# Fitting a nanobody to helices and charged loops

The target is a dinitrogenase iron-molybdenum cofactor biosynthesis domain-containing protein from a Chloroflexota bacterium. The site sets a small hydrophobic helical patch among charged side chains and exposed loop backbone, so a binder must cover nonpolar surface without stranding the polar groups around it. All structures and outcomes here are computed, and remain plausible predictions that no experiment has checked.

Target sequence: MNSRLRKMRIVFGSNDGENIVPDHMGTAEHFYIFDLFEDGSSLLVEKRGNTSPEEEEGVHGDVKKLAVAINIFEDCDVVLGRRGSPNFVRMRDNTGFQPVVTRVASFDGAMSGLARSFDEIFALVERRKRGERPSDIPIVGRGG

Starting nanobody: EVQLVESGGGLVQAGGSLRLSCVASGIDIDGEFMAWYRQPPGNERDWVATIGKHLARYADSVKGRFTVSRDNAKNTLYLQMNSLEPEDTATYYCWDFLHDIWGQGTLVTVSS

Structure prediction before any mutation:
């Protein structure tokens, strides 16, 4: 792999490794971590188990699940999910993670969408690394 | 009740150092996802550093000069700022992800 090739580290939550969970990612059994390169190639980095706390009701329980999840994927650039949520907004506003929404359930379709939008999403990730917090949440996966 | 209180700001000459403190109460900060932000005069708030359970990450403009750490016994988050430049002049804020709370900030002024 060319170390000068631009890349983004992507996380998604899944129960089967093929489809992104339909709800917020804190409900996933596992987190799958991929490196997506600007030429469209990808590499599985790791499958990590979700070590969620005991189930709690309401908004506090959802935030606690995400707080655990953030430490599981703290090395990632992009968080890929099926729909927006208050937790995606918190991540957008106050963390270095770039949320991205996919309209397709399959990881392969979503990754293809990310690859087609690589330059736009990579620019958002680079802005976050410089300390900005852009309000964009890109939507991908139209073709998939 | 969760509170964050920053301190350690002040006036410093370019090239100097400061250590900021963020004392937490009502929360145990061990392993918490927390961050430092800063707001330069007349500008939007910028992210400076994040510390999670295993990793610390830094904005490009401060890498190699700033270090985030915590002292769990004192329930305190630190930002060690070295080789300060006038562009580092800002009000610095501590933030906690779990409770989505901020401190009131501490002003750092770097003069040339």
């Amino acid at each position: 792999m060319n170390s000068r090739l631009r890349k983004m580290r992507i996380v998604f939550g899944s129960n089967d490794g093929e489809n992104i969970v339909p709800d917020h990612m804190g409900t996933a059994e596992h987190f799958y971590i991929f490196d997506l390169f600007e030429d469209g190639s990808s590499l599985l980095v790791e499958k990590r188990g979700n070590t969620s706390p005991e189930e709690e009701e309401g908004v506090h329980g959802d935030v606690k699940k995400l707080a655990v999840a953030i430490n599981i994927f703290e090395d990632c650039d992009v968080v890929l999910g099926r729909r927006g949520s208050p937790n995606f907004v918190r991540m957008r506003d106050n963390t270095g993670f770039q949320p991205v929404v996919t309209r397709v359930a399959s990881f392969d379709g979503a990754m293809s969408g990310l690859a087609r939008s690589f330059d736009e999403i990579f620019a958002l990730v680079e802005r976050r690394k410089r300390g900005e917090r852009p309000s964009d949440i890109p939507i991908v996966g139209r073709g998939g | 009740e969760v509170q964050l209180v920053e301190s350690g700001g002040g006036l410093v000459q370019a090239g100097g150092s400061l250590r900021l403190s963020c004392v937490a109460s009502g929360i145990d900060i061990d392993g918490e996802f927390m961050a430092w932000y800063r707001q330069p005069p007349g500008n939007e708030r910028d992210w400076v550093a994040t510390i999670g359970k295993h990793l610390a990450r830094y904005a490009d403009s401060v890498k190699g000069r700033f270090t985030v750490s915590r002292d769990n016994a004192k329930n305190t988050l630190y930002l060690q700022m070295n080789s300060l430049e006038p562009e580092d002049t800002a009000t610095y804020y501590c933030w906690d992800f779990l409770h989505d709370i901020w401190g009131q900030g501490t002003l750092v002024t770097v003069s040339s």

Numbering is sequential along each chain and follows no antibody scheme. Every substitution is made in the binder, on the best design so far, called the reference.

## Step 1: Phe97Gln

Binder Phe97, in CDR3, lies against target Leu66, Ala67, Ile70, Arg90 and Thr95, and its backbone hydrogen-bonds to Arg90. Glutamine is computed to be unfavorable. The variant cannot be placed reliably, probably because an amide is a poor replacement for a ring on this largely nonpolar patch.

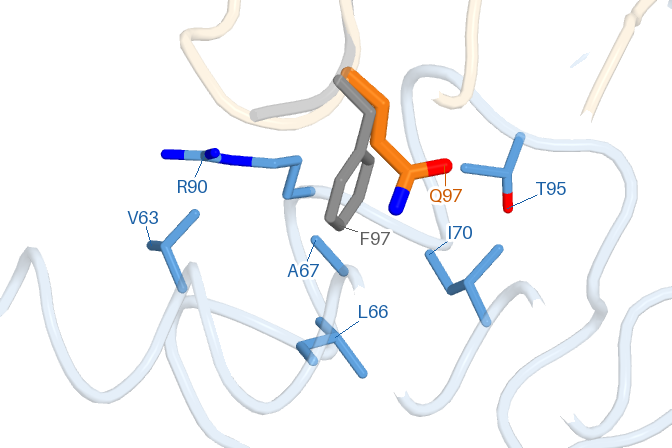
Phe97Gln overlaid on the reference pose, with the old side chain gray, the new one orange, and target residues including Leu66, Ile70 and Arg90 blue. The close-ups each come from a single predicted structure, whose polar contacts are dashed; the text follows the consensus of the predictions, so the two can differ.

## Step 2: Leu55Val

In CDR2, Leu55 rests on target Glu74 and Asp75 and makes a backbone hydrogen bond to Glu74. The substitution is computed to be unfavorable, leaving the pose uncertain. Shorter, beta-branched valine may lack the reach or disturb that backbone.

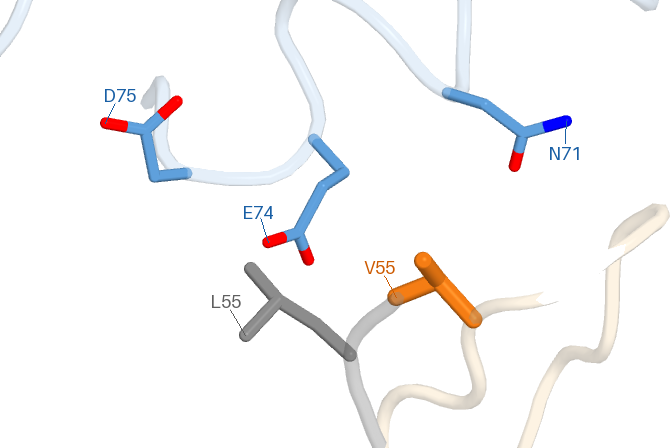
Leu55Val beside target Asn71, Glu74 and Asp75.

## Step 3: Asp100Thr

Asp100 of CDR3 sits against target Arg90. Threonine comes out unfavorable, with no dependable pose. Losing a negative charge beside the arginine is a plausible cause.

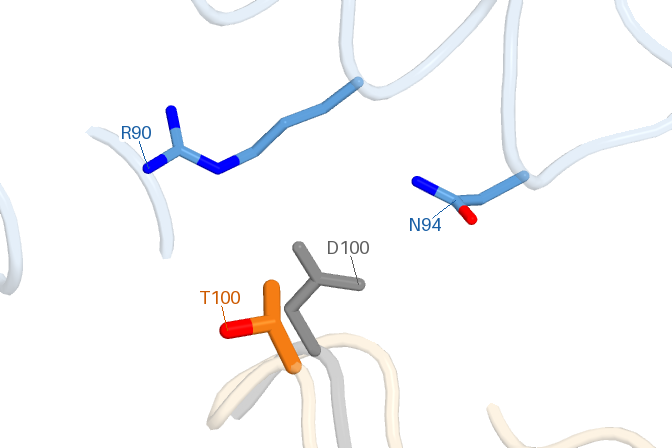
Asp100Thr with target Arg90 and Asn94.

## Step 4: Arg57Gly and Tyr58Gln

In CDR2, Arg57 hydrogen-bonds to the backbone of target Glu74 and Cys76 and forms a salt bridge with Asp77, while binder Tyr58 grazes target Lys129. The pair is computed to be unfavorable, and no clear binding mode emerges. Removing the arginine's bonds could explain this, but neither substitution is tested alone.

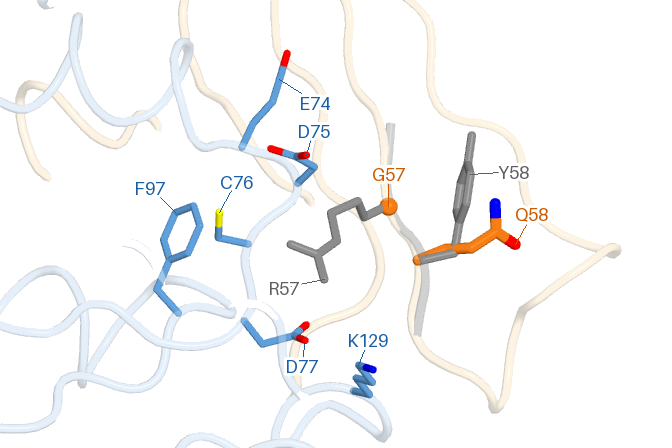
Arg57Gly and Tyr58Gln overlaid on the reference pose, near target Glu74, Asp77 and Lys129.

## Step 5: Phe33His

Phe33 of CDR1 contacts target Ile70, Thr95 and the target's own Phe97. Histidine is computed to be favorable and enters the reference. It keeps only the Ile70 contact, but binder Asp100 gains a salt bridge to target Arg90, and binder Trp102 meets target Asn94. The smaller, more polar ring may let the neighboring CDR3 settle better.

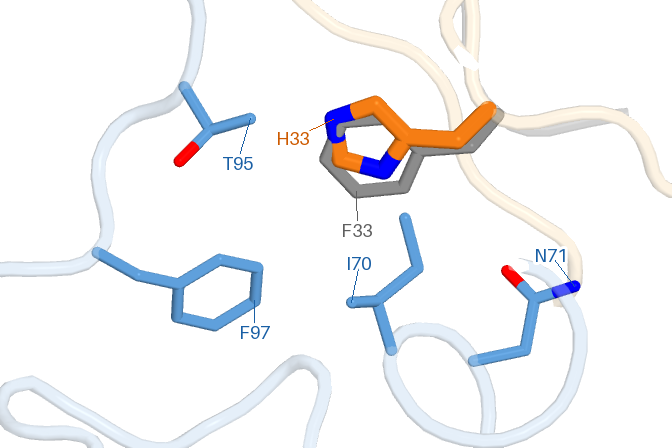
Phe33His among target Ile70, Asn71, Thr95 and Phe97.

## Step 6: Glu32Gln

Glu32, also in CDR1, has no persistent contact with the target. The computed effect is neutral, so the reference keeps glutamate. Glutamine finds no partner either, suggesting that this charge matters little.

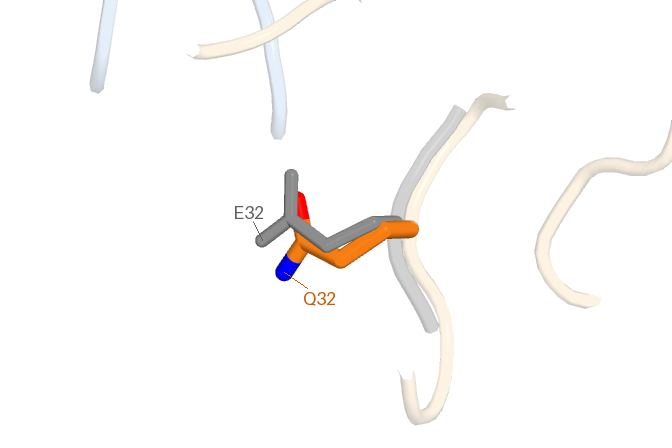
Glu32Gln, with no target residue near enough to draw.

## Step 7: Gly31Glu

Gly31 of CDR1 hydrogen-bonds through its backbone to target Asn71. The prediction for glutamate is favorable, and it is carried forward. The bond persists, and binder Lys53 adds a backbone hydrogen bond to target Glu74. Since the new side chain has no steady partner, it may help by restraining a flexible loop.

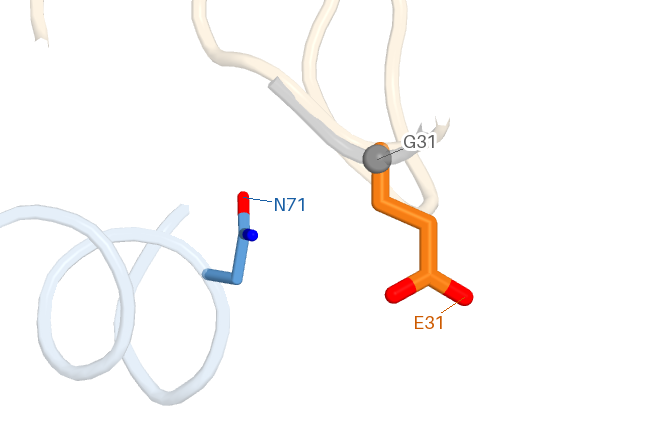
Gly31Glu next to target Asn71.

## Step 8: Phe97Tyr

Tyrosine adds a hydroxyl to the binder ring that covers target Leu66, Ala67, Ile70, Arg90 and Thr95. This is computed to be strongly unfavorable. The Leu66 contact disappears while the others survive, as does the backbone bond to Arg90. The patch seems to have little tolerance for a polar tip on the ring.

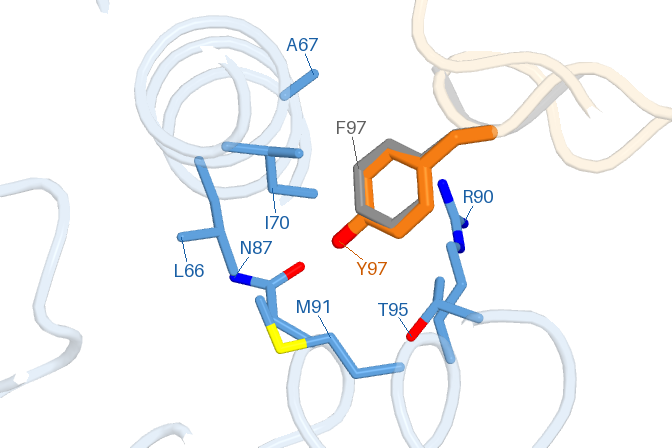
Phe97Tyr amid target residues including Leu66, Ala67, Ile70 and Arg90.

## Step 9: Arg57Ile and Tyr58Leu

Binder Arg57 now bonds to the backbone of target Glu74 and Asp75, and binder Tyr58 still just brushes target Lys129. The two aliphatic replacements come out strongly unfavorable, without a reliable pose. Isoleucine's side chain cannot donate hydrogen bonds to that loop, though losing the tyrosine may also contribute.

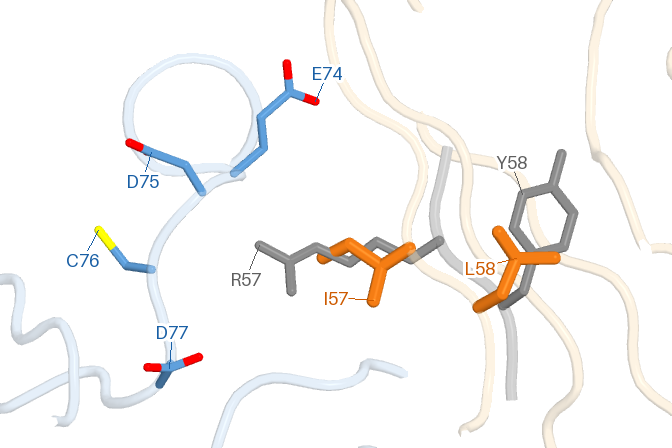
Arg57Ile and Tyr58Leu with target Glu74 through Asp77.

## Step 10: Gly52Trp

Gly52 of CDR2 makes only glancing contact with target Asn71 and Glu74. Tryptophan is computed to be highly unfavorable, and the complex becomes poorly defined. An indole probably cannot fit where CDR2 runs so close to the target.

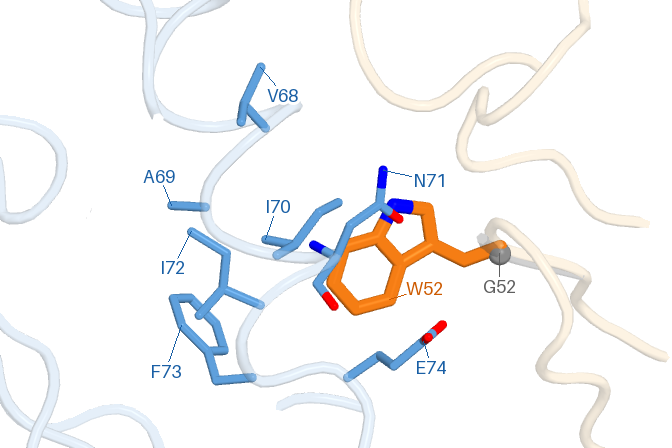
Gly52Trp overlaid on the reference pose, beside target Val68 through Glu74.

## Step 11: His54Met and Phe97Tyr

His54 of CDR2 leans on target Glu74 and bonds to it through the backbone, while binder Phe97 occupies the helical patch. Together the substitutions are computed to be unfavorable. Met54 keeps only the backbone bond, and Tyr97 again misses target Leu66. The penalty is milder than for tyrosine alone, so methionine may compensate partly, although the contacts do not show how.

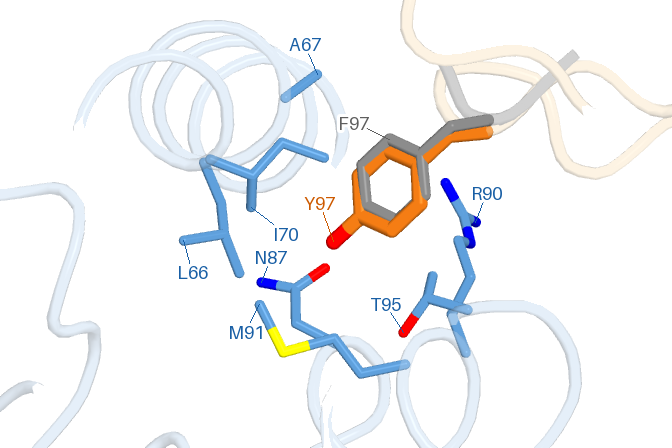
Phe97Tyr with target residues including Leu66, Ile70, Arg90 and Thr95.

## Step 12: Ala59Gly

Ala59, at the end of CDR2, skims target Lys129, Arg130 and Gly131. Removing its methyl group is computed to be strongly unfavorable, and no convincing pose remains. Such light contacts hardly explain this; glycine may loosen the backbone next to binder Asp60, which bonds to target Lys129.

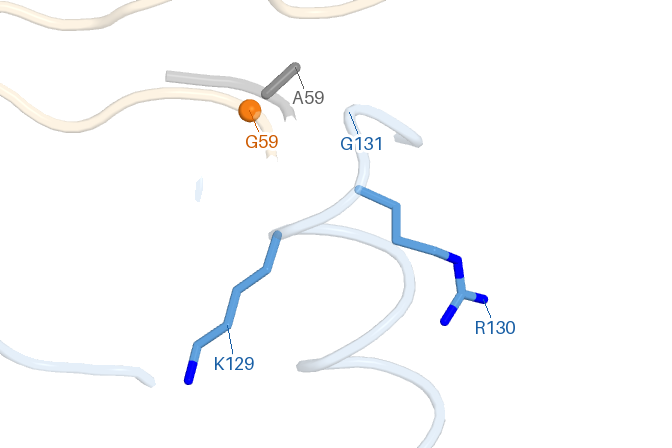
Ala59Gly facing target Lys129, Arg130 and Gly131.

## Step 13: Phe97Met

A flexible hydrophobic chain replaces the binder ring lying between target Leu66, Ile70 and Arg90. The computed result is unfavorable. The pose shifts, and Met97 retains none of the ring's contacts, making only a backbone bond to target Asn94. Binder His33, Trp47 and Leu98 find new contacts, but binder Tyr37 loses target Asn94, and Trp47 loses its backbone bond to target Gly131. Hydrophobicity without the ring's shape appears insufficient.

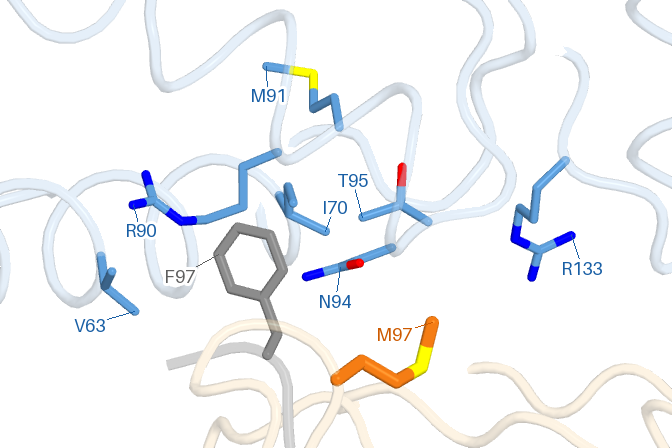
Phe97Met near target residues including Ile70, Arg90, Asn94 and Thr95.

## Step 14: Asp100Arg

This substitution reverses the charge of binder Asp100, which lies against target Arg90. It is computed to be very unfavorable, with no trustworthy placement of the binder. Repulsion between the arginines is likely, and together with the threonine result it suggests a preference for an acid here.

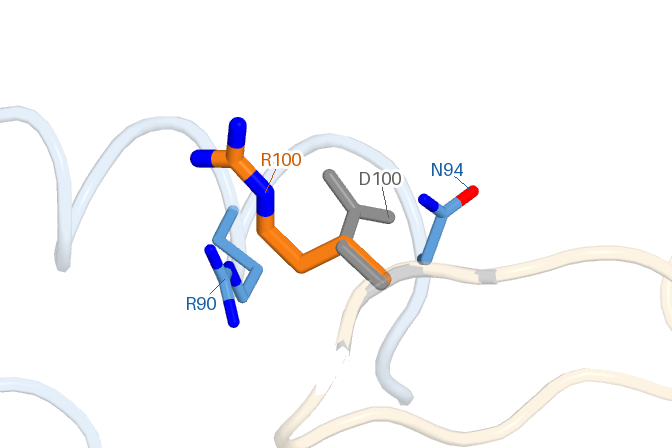
Asp100Arg overlaid on the reference pose, by target Arg90 and Asn94.

## Step 15: Ala59Met

Binder Ala59, in marginal contact with target Lys129 through Gly131, receives a longer side chain. The change is computed to be neutral and is not kept. Met59 lies against target Arg130 and Gly131, and binder Asp100 gains a hydrogen bond to target Asn94. Given the glycine result, having a side chain here may matter more than its size.

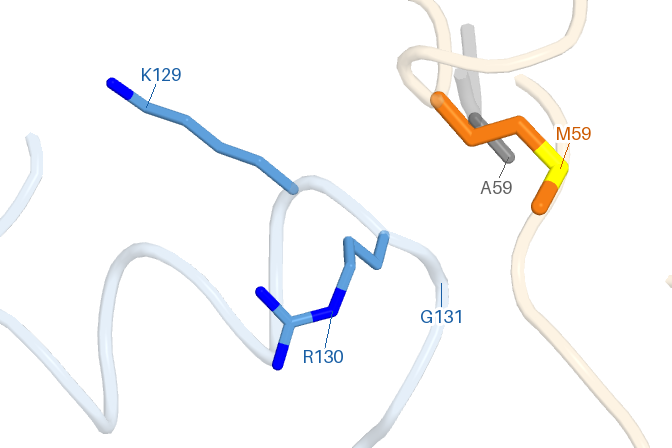
Ala59Met alongside target Lys129, Arg130 and Gly131.

## Step 16: Arg57Lys and Trp95His

Binder Arg57 bonds to the backbone of target Glu74 and Asp75, while Trp95 of CDR3 covers target Asn94 and Thr95. The pair is computed to be favorable and becomes the reference. Lys57 keeps the Glu74 bond, and His95 the Asn94 contact. Binder Phe97 and Asp100 also engage Asn94, and binder Asp60 settles against target Lys129. Binder Tyr37 gives up its packing against Asn94 and its bond to target Arg133. A smaller ring may let CDR3 close around Asn94 while lysine preserves a positive donor, but the two effects cannot be separated.

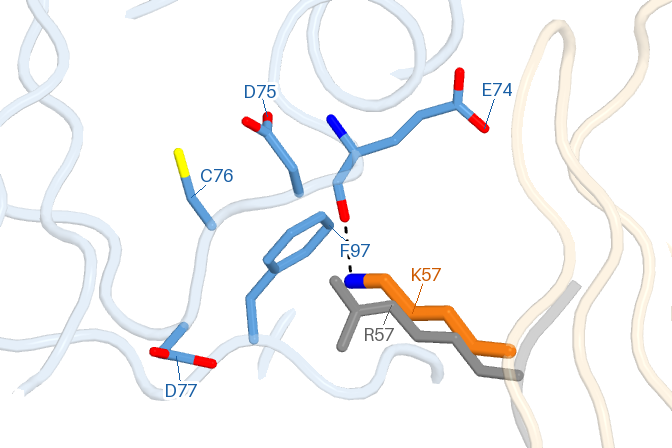
Arg57Lys with target Glu74 through Asp77 and target Phe97.

## The resulting design

The best design is that of step 16, carrying Gly31Glu, Phe33His, Arg57Lys and Trp95His. It is computed to be far more favorable than the start, with a confidently predicted interface.

Final sequence: EVQLVESGGGLVQAGGSLRLSCVASGIDIDEEHMAWYRQPPGNERDWVATIGKHLAKYADSVKGRFTVSRDNAKNTLYLQMNSLEPEDTATYYCHDFLHDIWGQGTLVTVSS

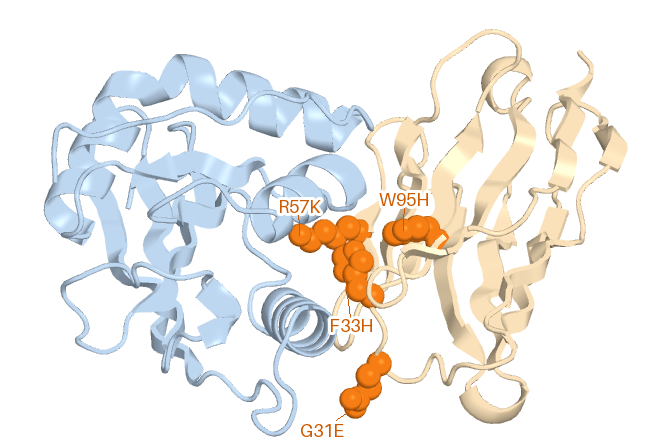
The whole final complex, with the target pale blue, the binder pale orange and the side chains that differ from the start as orange spheres.

## What this target wants

On the helical patch, the predictions favor phenylalanine at binder position 97 over glutamine, tyrosine or methionine, with binder Leu98 covering target Val63, Lys64 and Ala67. Nearby they favor aspartate at 100, close to target Arg90 and Asn94.

At the acidic loop, binder residues 53 to 55 hold target Glu74 through backbone hydrogen bonds. Here the predictions prefer glycine to tryptophan at 52, leucine to valine at 55 and, judging from paired substitutions, a positive donor at 57. Framework Trp47 and Asp60 hold the target's Lys129 to Arg133 stretch.

Elsewhere in the binder they favor glutamate over glycine at 31 and histidine at 33, with histidine at 95 supported only alongside Lys57. The changes most worth avoiding are a hydroxyl on the ring at 97, arginine at 100, bulk at 52, glycine at 59, and an aliphatic pair at 57 and 58.